Redesigning a minibinder against a Marinimicrobia sorting domain protein

The starting design is a 77-residue minibinder that rests its second and third helices, and the loop between them, against strands and loops of a T9SS type A sorting domain-containing protein from a Marinimicrobia bacterium. All structures and outcomes here are computed predictions, not laboratory measurements.

Target: MKSPPLPAKFKMHAAYPNPFNPTTTLSYTLPNKNNVTIRLLDLRGGILKTHRLGKQNVGRQLFKIDGRNLASGTYIAQVETAGSVLNQKITLLK

Starting design: DNVLATPADRRLFRLVRRIAREELRKYRAPADIDEVAREITRFTKSVGISDPKEVRESTEGIVARRVARQRARAAAQ

Predicted structure:
Amino acid sequence: MKSPPLPAKFKMHAAYPNPFNPTTTLSYTLPNKNNVTIRLLDLRGGILKTHRLGKQNVGRQLFKIDGRNLASGTYIAQVETAGSVLNQKITLLK
Amino acid sequence: DNVLATPADRRLFRLVRRIAREELRKYRAPADIDEVAREITRFTKSVGISDPKEVRESTEGIVARRVARQRARAAAQ
Repeated sequence: MKSPPLPAKFKMHAAYPNPFNPTTTLSYTLPNKNNVTIRLLDLRGGILKTHRLGKQNVGRQLFKIDGRNLASGTYIAQVETAGSVLNQKITLLK
Repeated sequence: DNVLATPADRRLFRLVRRIAREELRKYRAPADIDEVAREITRFTKSVGISDPKEVRESTEGIVARRVARQRARAAAQ
């Protein structure tokens, strides 16, 4: 049994469910223990919510996004760690 | 990051570039349009944005924020 190849990349997995109503779960993989900030943005890049999670352990992480106070539409989920940023389109359909 | 790897990538880039050019002209902001378009295309591709309406909205917003930063830096000089 070989160890998994290079899990050391910062990557984001598809949020599920998507489209969502009213919640979805982001999934991302951290290559190192580090601070994580999660933001929800509109398509123009306006920041709607910011969640500062502090240090998160290496490996796969989950975060629930709550869209109860948002209009149906397309949003960007952003995960930032160590100055690196990943973004994912998510769609709220109430 | 090769934003011109596939026909779909090239279509996205051309759309982003057209919109970015329009927006930079609107703001009268000098920029390397191809470089700006590559950056935005990389972002929109990574996010999975391909619908032309969403591409336009995202591109317009990114350009606007870029111009605002550029002007803020110039004002601080």

From helix 2, binder F43 and V47 pack against target I76, and V47 also touches target N87 and makes a backbone hydrogen bond to target K89. Binder I49, in the loop, and E54 and E57, in helix 3, surround target L43. E54 also hydrogen-bonds to target T74 and forms a salt bridge with K89, while binder R65 hydrogen-bonds to the backbone of target R44. Each round applies replacements to the best design so far, the incumbent.

Round 1 makes V47I/E57L/S58L, and the computed effect on binding is strongly positive. I47 still packs against target I76 and N87, L57 reaches target R44 as well as L43, and L58 grazes target L43 and I76. Both polar links to K89 are lost. Extra nonpolar surface around L43 and I76 plausibly outweighs that loss, though no single replacement can take the credit. This variant becomes the incumbent.

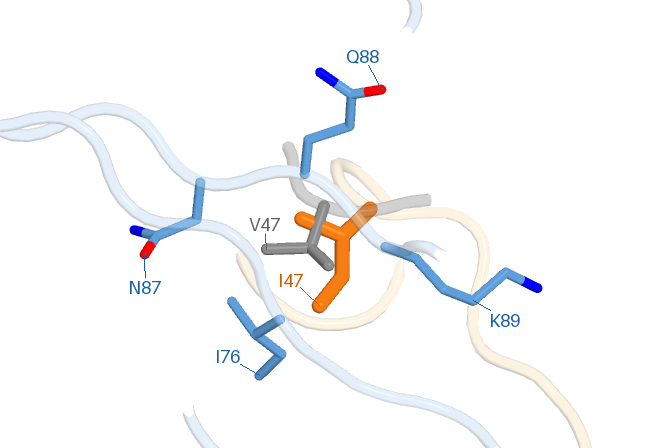
V47I beside target I76, N87, Q88 and K89, with the old side chain gray, the new one orange and target residues blue. Here and below, any dashes link polar atoms that lie close in one sampled model; the text counts only contacts that most of the models share.

In round 2, swapping in F43N/L57Y/L58M is predicted to leave a far weaker binder. The model cannot place it reliably on the target. Losing the binder's F43 ring, which now rests on target N87, or crowding target L43 with tyrosine could each be responsible.

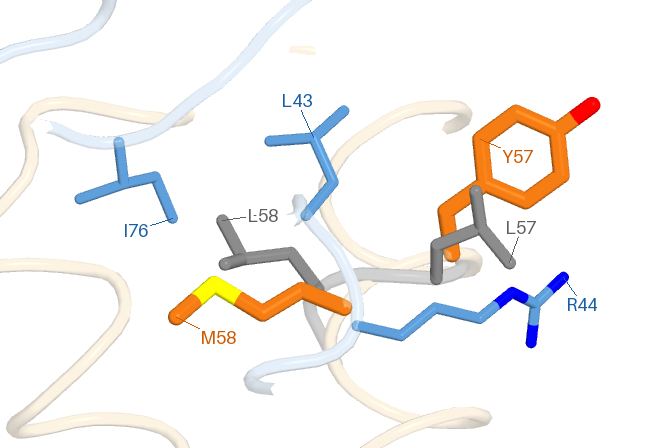
L57Y and L58M with target L43, R44 and I76.

Round 3 tries I49N/E54I/G61D, a large predicted setback. No dependable binding mode emerges. In the incumbent, I49 packs against target K89, E54 hydrogen-bonds to target T74, and G61 just brushes target R44. Isoleucine cannot supply that side-chain hydrogen bond, but the other replacements may matter as much.

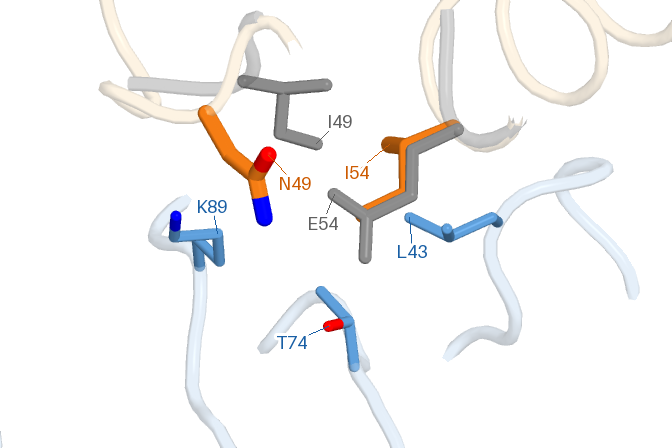
E54I and I49N, laid onto the incumbent's pose, with target L43, T74 and K89.

Round 4 tests F43S alone, a probable severe impairment. Serine makes no lasting target contact where phenylalanine packed against target N87. Binder I47 gains contact with target K89, and R65 loses contact with target G45. The ring seems to provide packing that a small polar side chain cannot.

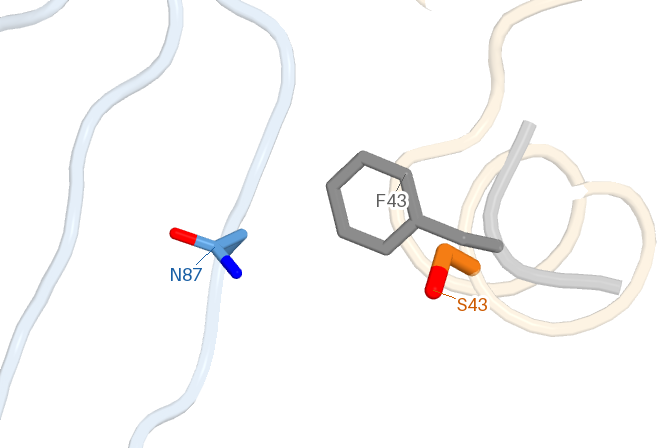
F43S beside target N87.

Once L57W is introduced in round 5, the modelled interaction weakens sharply. Leucine lay against target L43 and R44, whereas the tryptophan variant finds no convincing position. A bulky, rigid ring probably does not fit there, however hydrophobic it is.

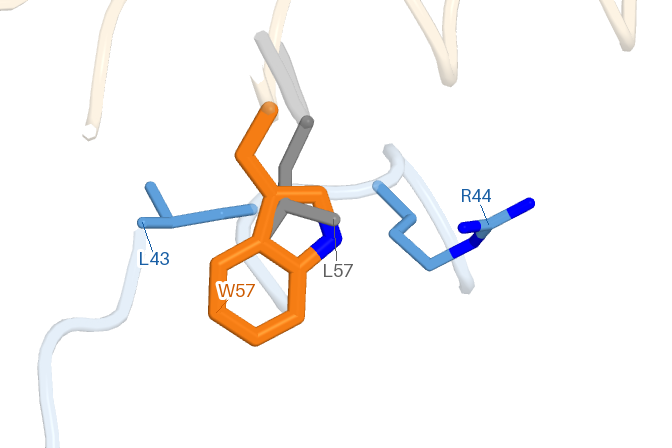
L57W beside target L43 and R44.

The T44F/I47V/L58S variant of round 6 is a weaker predicted binder than the incumbent. Binder position 44 stays clear of the target. V47 keeps target N87 but loses I76, and I49 loses target K89. S58 packs against target L43 and hydrogen-bonds to its backbone, without making up the difference. Thinner packing on I76 is one possible cause.

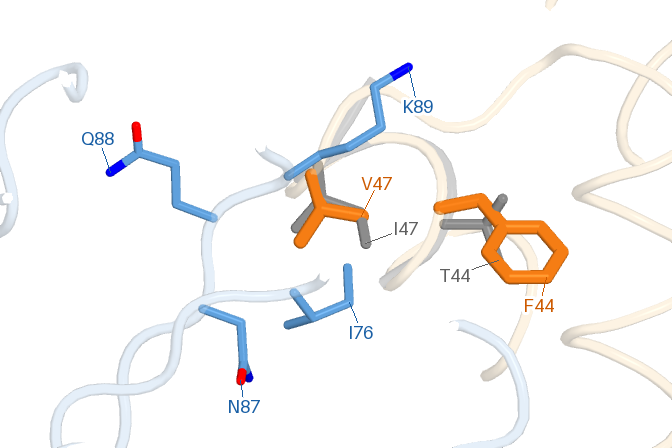
I47V and T44F with target I76, N87, Q88 and K89.

For F43R/E54P/E60W in round 7, the computed effect is strongly negative. The model settles on no reliable complex. These replacements remove the ring on target N87, the hydrogen-bond partner of target T74 and a salt bridge from binder E60 to target R44. Proline may also distort helix 3, so blame cannot be assigned.

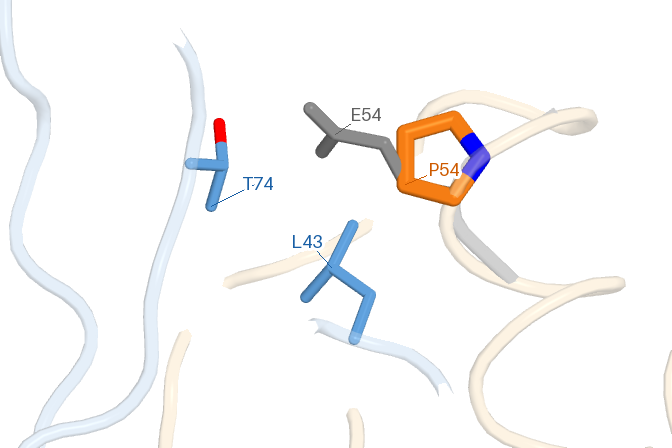
E54P, laid onto the incumbent's pose, with target L43 and T74.

Swapping in E54Y alone in round 8 is expected to leave a much weaker binder. Its placement on the target is uncertain. Glutamate packed against target L43 and T74 while hydrogen-bonding to the latter, and tyrosine, despite its hydroxyl, probably cannot reproduce that geometry.

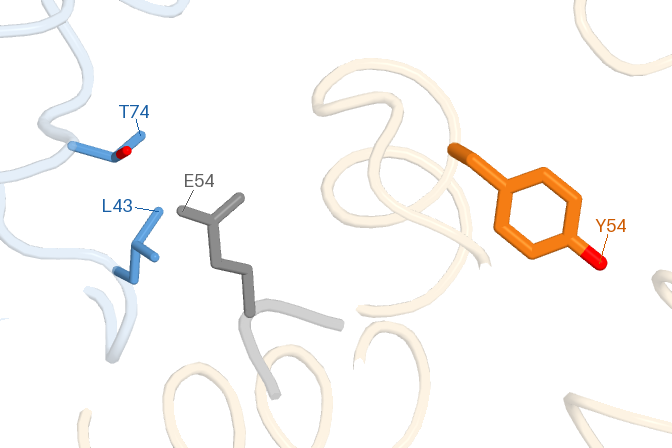
E54Y, laid onto the incumbent's pose, with target L43 and T74.

Round 9 makes L58A, a neutral change in the prediction. Alanine still grazes target L43 but no longer I76. Elsewhere, E54 regains its salt bridge to target K89, while I49 loses K89 and R65 loses target G45. The leucine's light contact appears dispensable, although the incumbent keeps it.

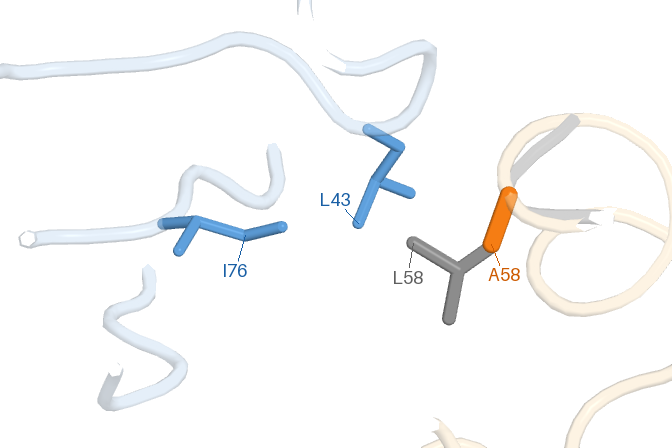
L58A beside target L43 and I76.

Round 10 tests I47L, a probable improvement. Leucine holds target I76 and N87 and adds Q88, though binder R65 loses target G45. The two side chains are isomers, so the gain likely comes from shape: leucine branches farther from the backbone and is also more at home in a helix. This variant is the new incumbent.

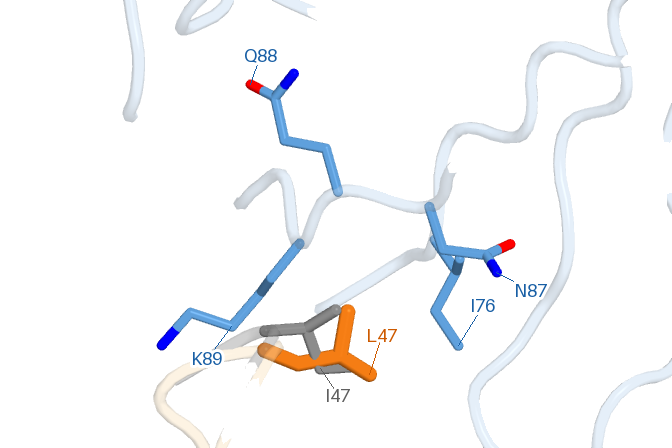
I47L beside target I76, N87, Q88 and K89.

Once T44A/L47I/R66Y is introduced in round 11, the modelled interaction persists essentially unaltered. I47 gives up target Q88, and binder positions 44 and 66 make no steady target contact before or after. The contacts do not explain why returning to isoleucine costs nothing evident here. The incumbent stays.

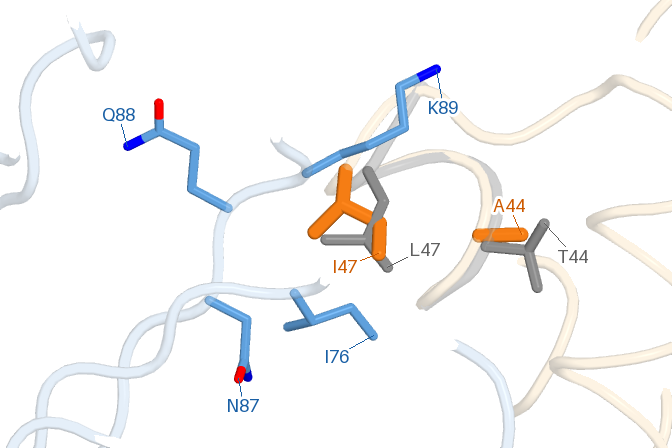
L47I and T44A with target I76, N87, Q88 and K89.

The L47I/I62Y/R66Y variant of round 12 is about equal to the incumbent in predicted binding. Target Q88 is again lost, and neither tyrosine engages the target. Binder F43 gains packing on target I76, and L58 on target L43, which may compensate. The variant is not carried forward.

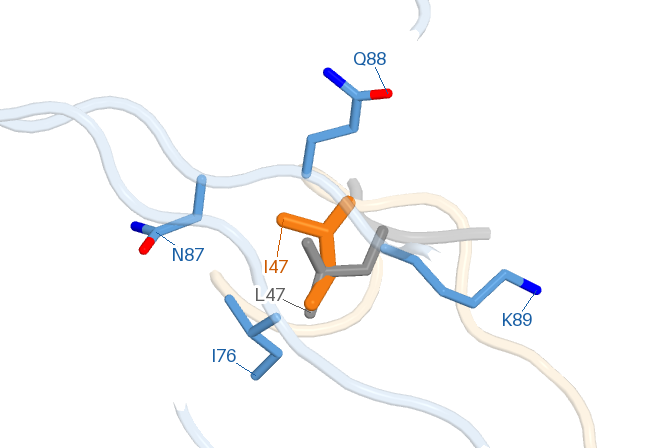
L47I beside target I76, N87, Q88 and K89.

Round 13 applies F43S to the L47 incumbent, and the computed effect is strongly negative. Serine again loses target N87, and now binder L47 also comes away from target I76. This suggests that the ring helps to seat helix 2.

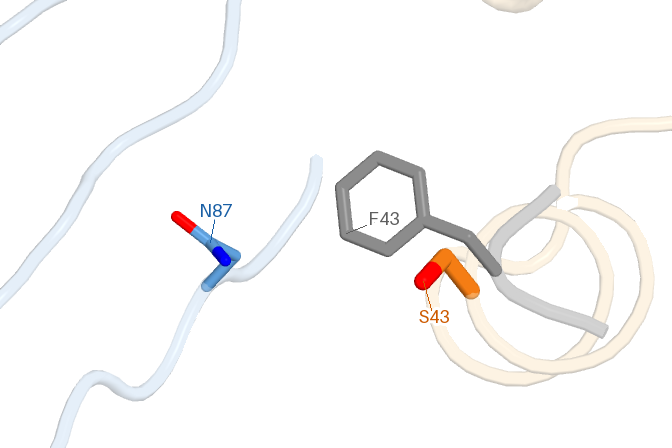
F43S beside target N87.

In round 14, swapping in F43A/I49A/R65A is predicted to leave a far weaker binder. No trustworthy complex is found. The alanines strip away the side chains that packed on target N87 and K89 and hydrogen-bonded to the target R44 backbone. Judging from F43S, losing the ring might suffice, so the worth of I49 and R65 remains open.

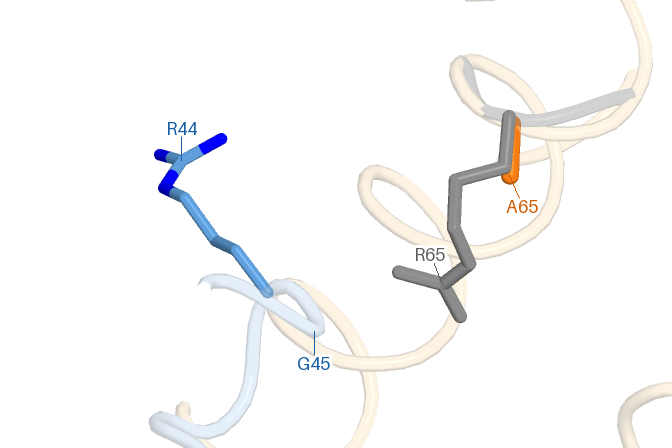
R65A, laid onto the incumbent's pose, with target R44 and G45.

Round 15 makes S50T, a neutral change by prediction. Neither residue at this binder loop position touches the target steadily, so the added methyl group presumably has nothing to pack against. The incumbent keeps serine.

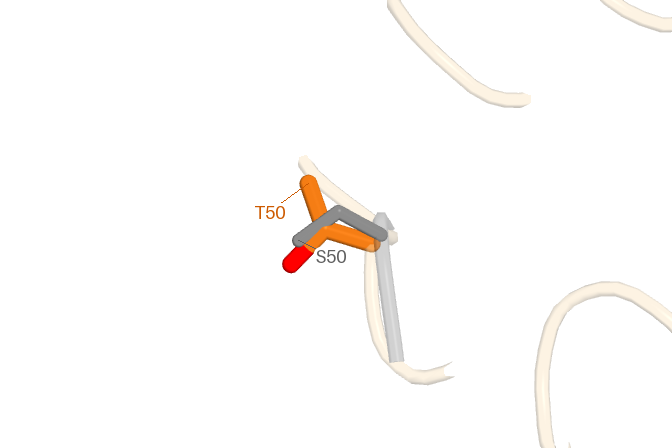
S50T, with no target residue near enough to be drawn.

Round 16 tests L47F, a probable severe impairment. Leucine fitted against target I76, N87 and Q88, but the phenylalanine variant cannot be positioned with confidence. The site apparently has room for a branched aliphatic chain and not for a ring.

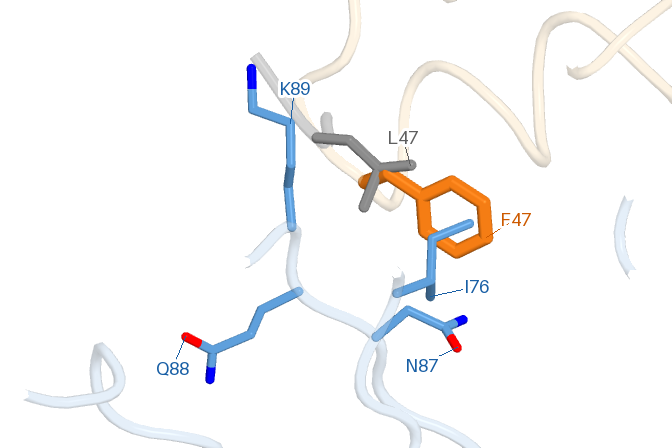
L47F beside target I76, N87, Q88 and K89.

The best design overall comes from round 10 and carries V47L/E57L/S58L relative to the start. It is predicted to bind far better than the starting design, with a confidently modelled interface.

Final design: DNVLATPADRRLFRLVRRIAREELRKYRAPADIDEVAREITRFTKSLGISDPKEVRLLTEGIVARRVARQRARAAAQ

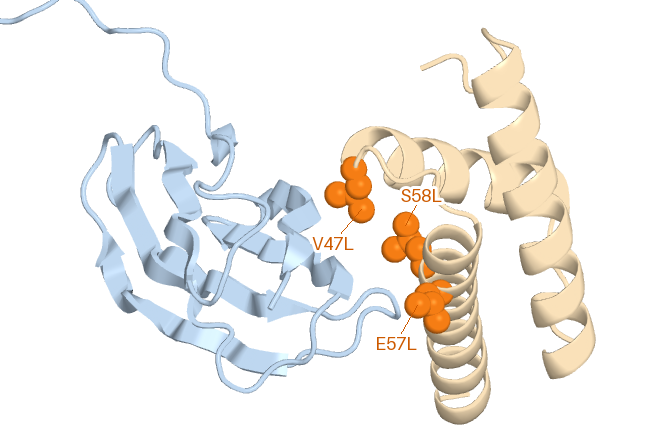
The whole final complex, with the target pale blue, the binder pale orange and side chains that differ from the start as orange spheres.

On the target's strands, the predictions favor phenylalanine at binder position 43 against N87, and leucine at 47 against I76, N87 and Q88, with isoleucine close behind. On the loop side they favor glutamate at binder 54, bonded to target T74, and support leucine at 57 over target L43 and R44, although that leucine was never introduced alone. Binder G48 and I49 hold target K89 by a backbone hydrogen bond and packing, while E60 and R65 hold target R44 by a salt bridge and a hydrogen bond, but none was tested singly. Binder positions 50 and 58 tolerate threonine and alanine respectively. The predictions argue against shrinking binder F43 and against aromatic rings at 47, 54 or 57, where fit appears to matter more than bulk.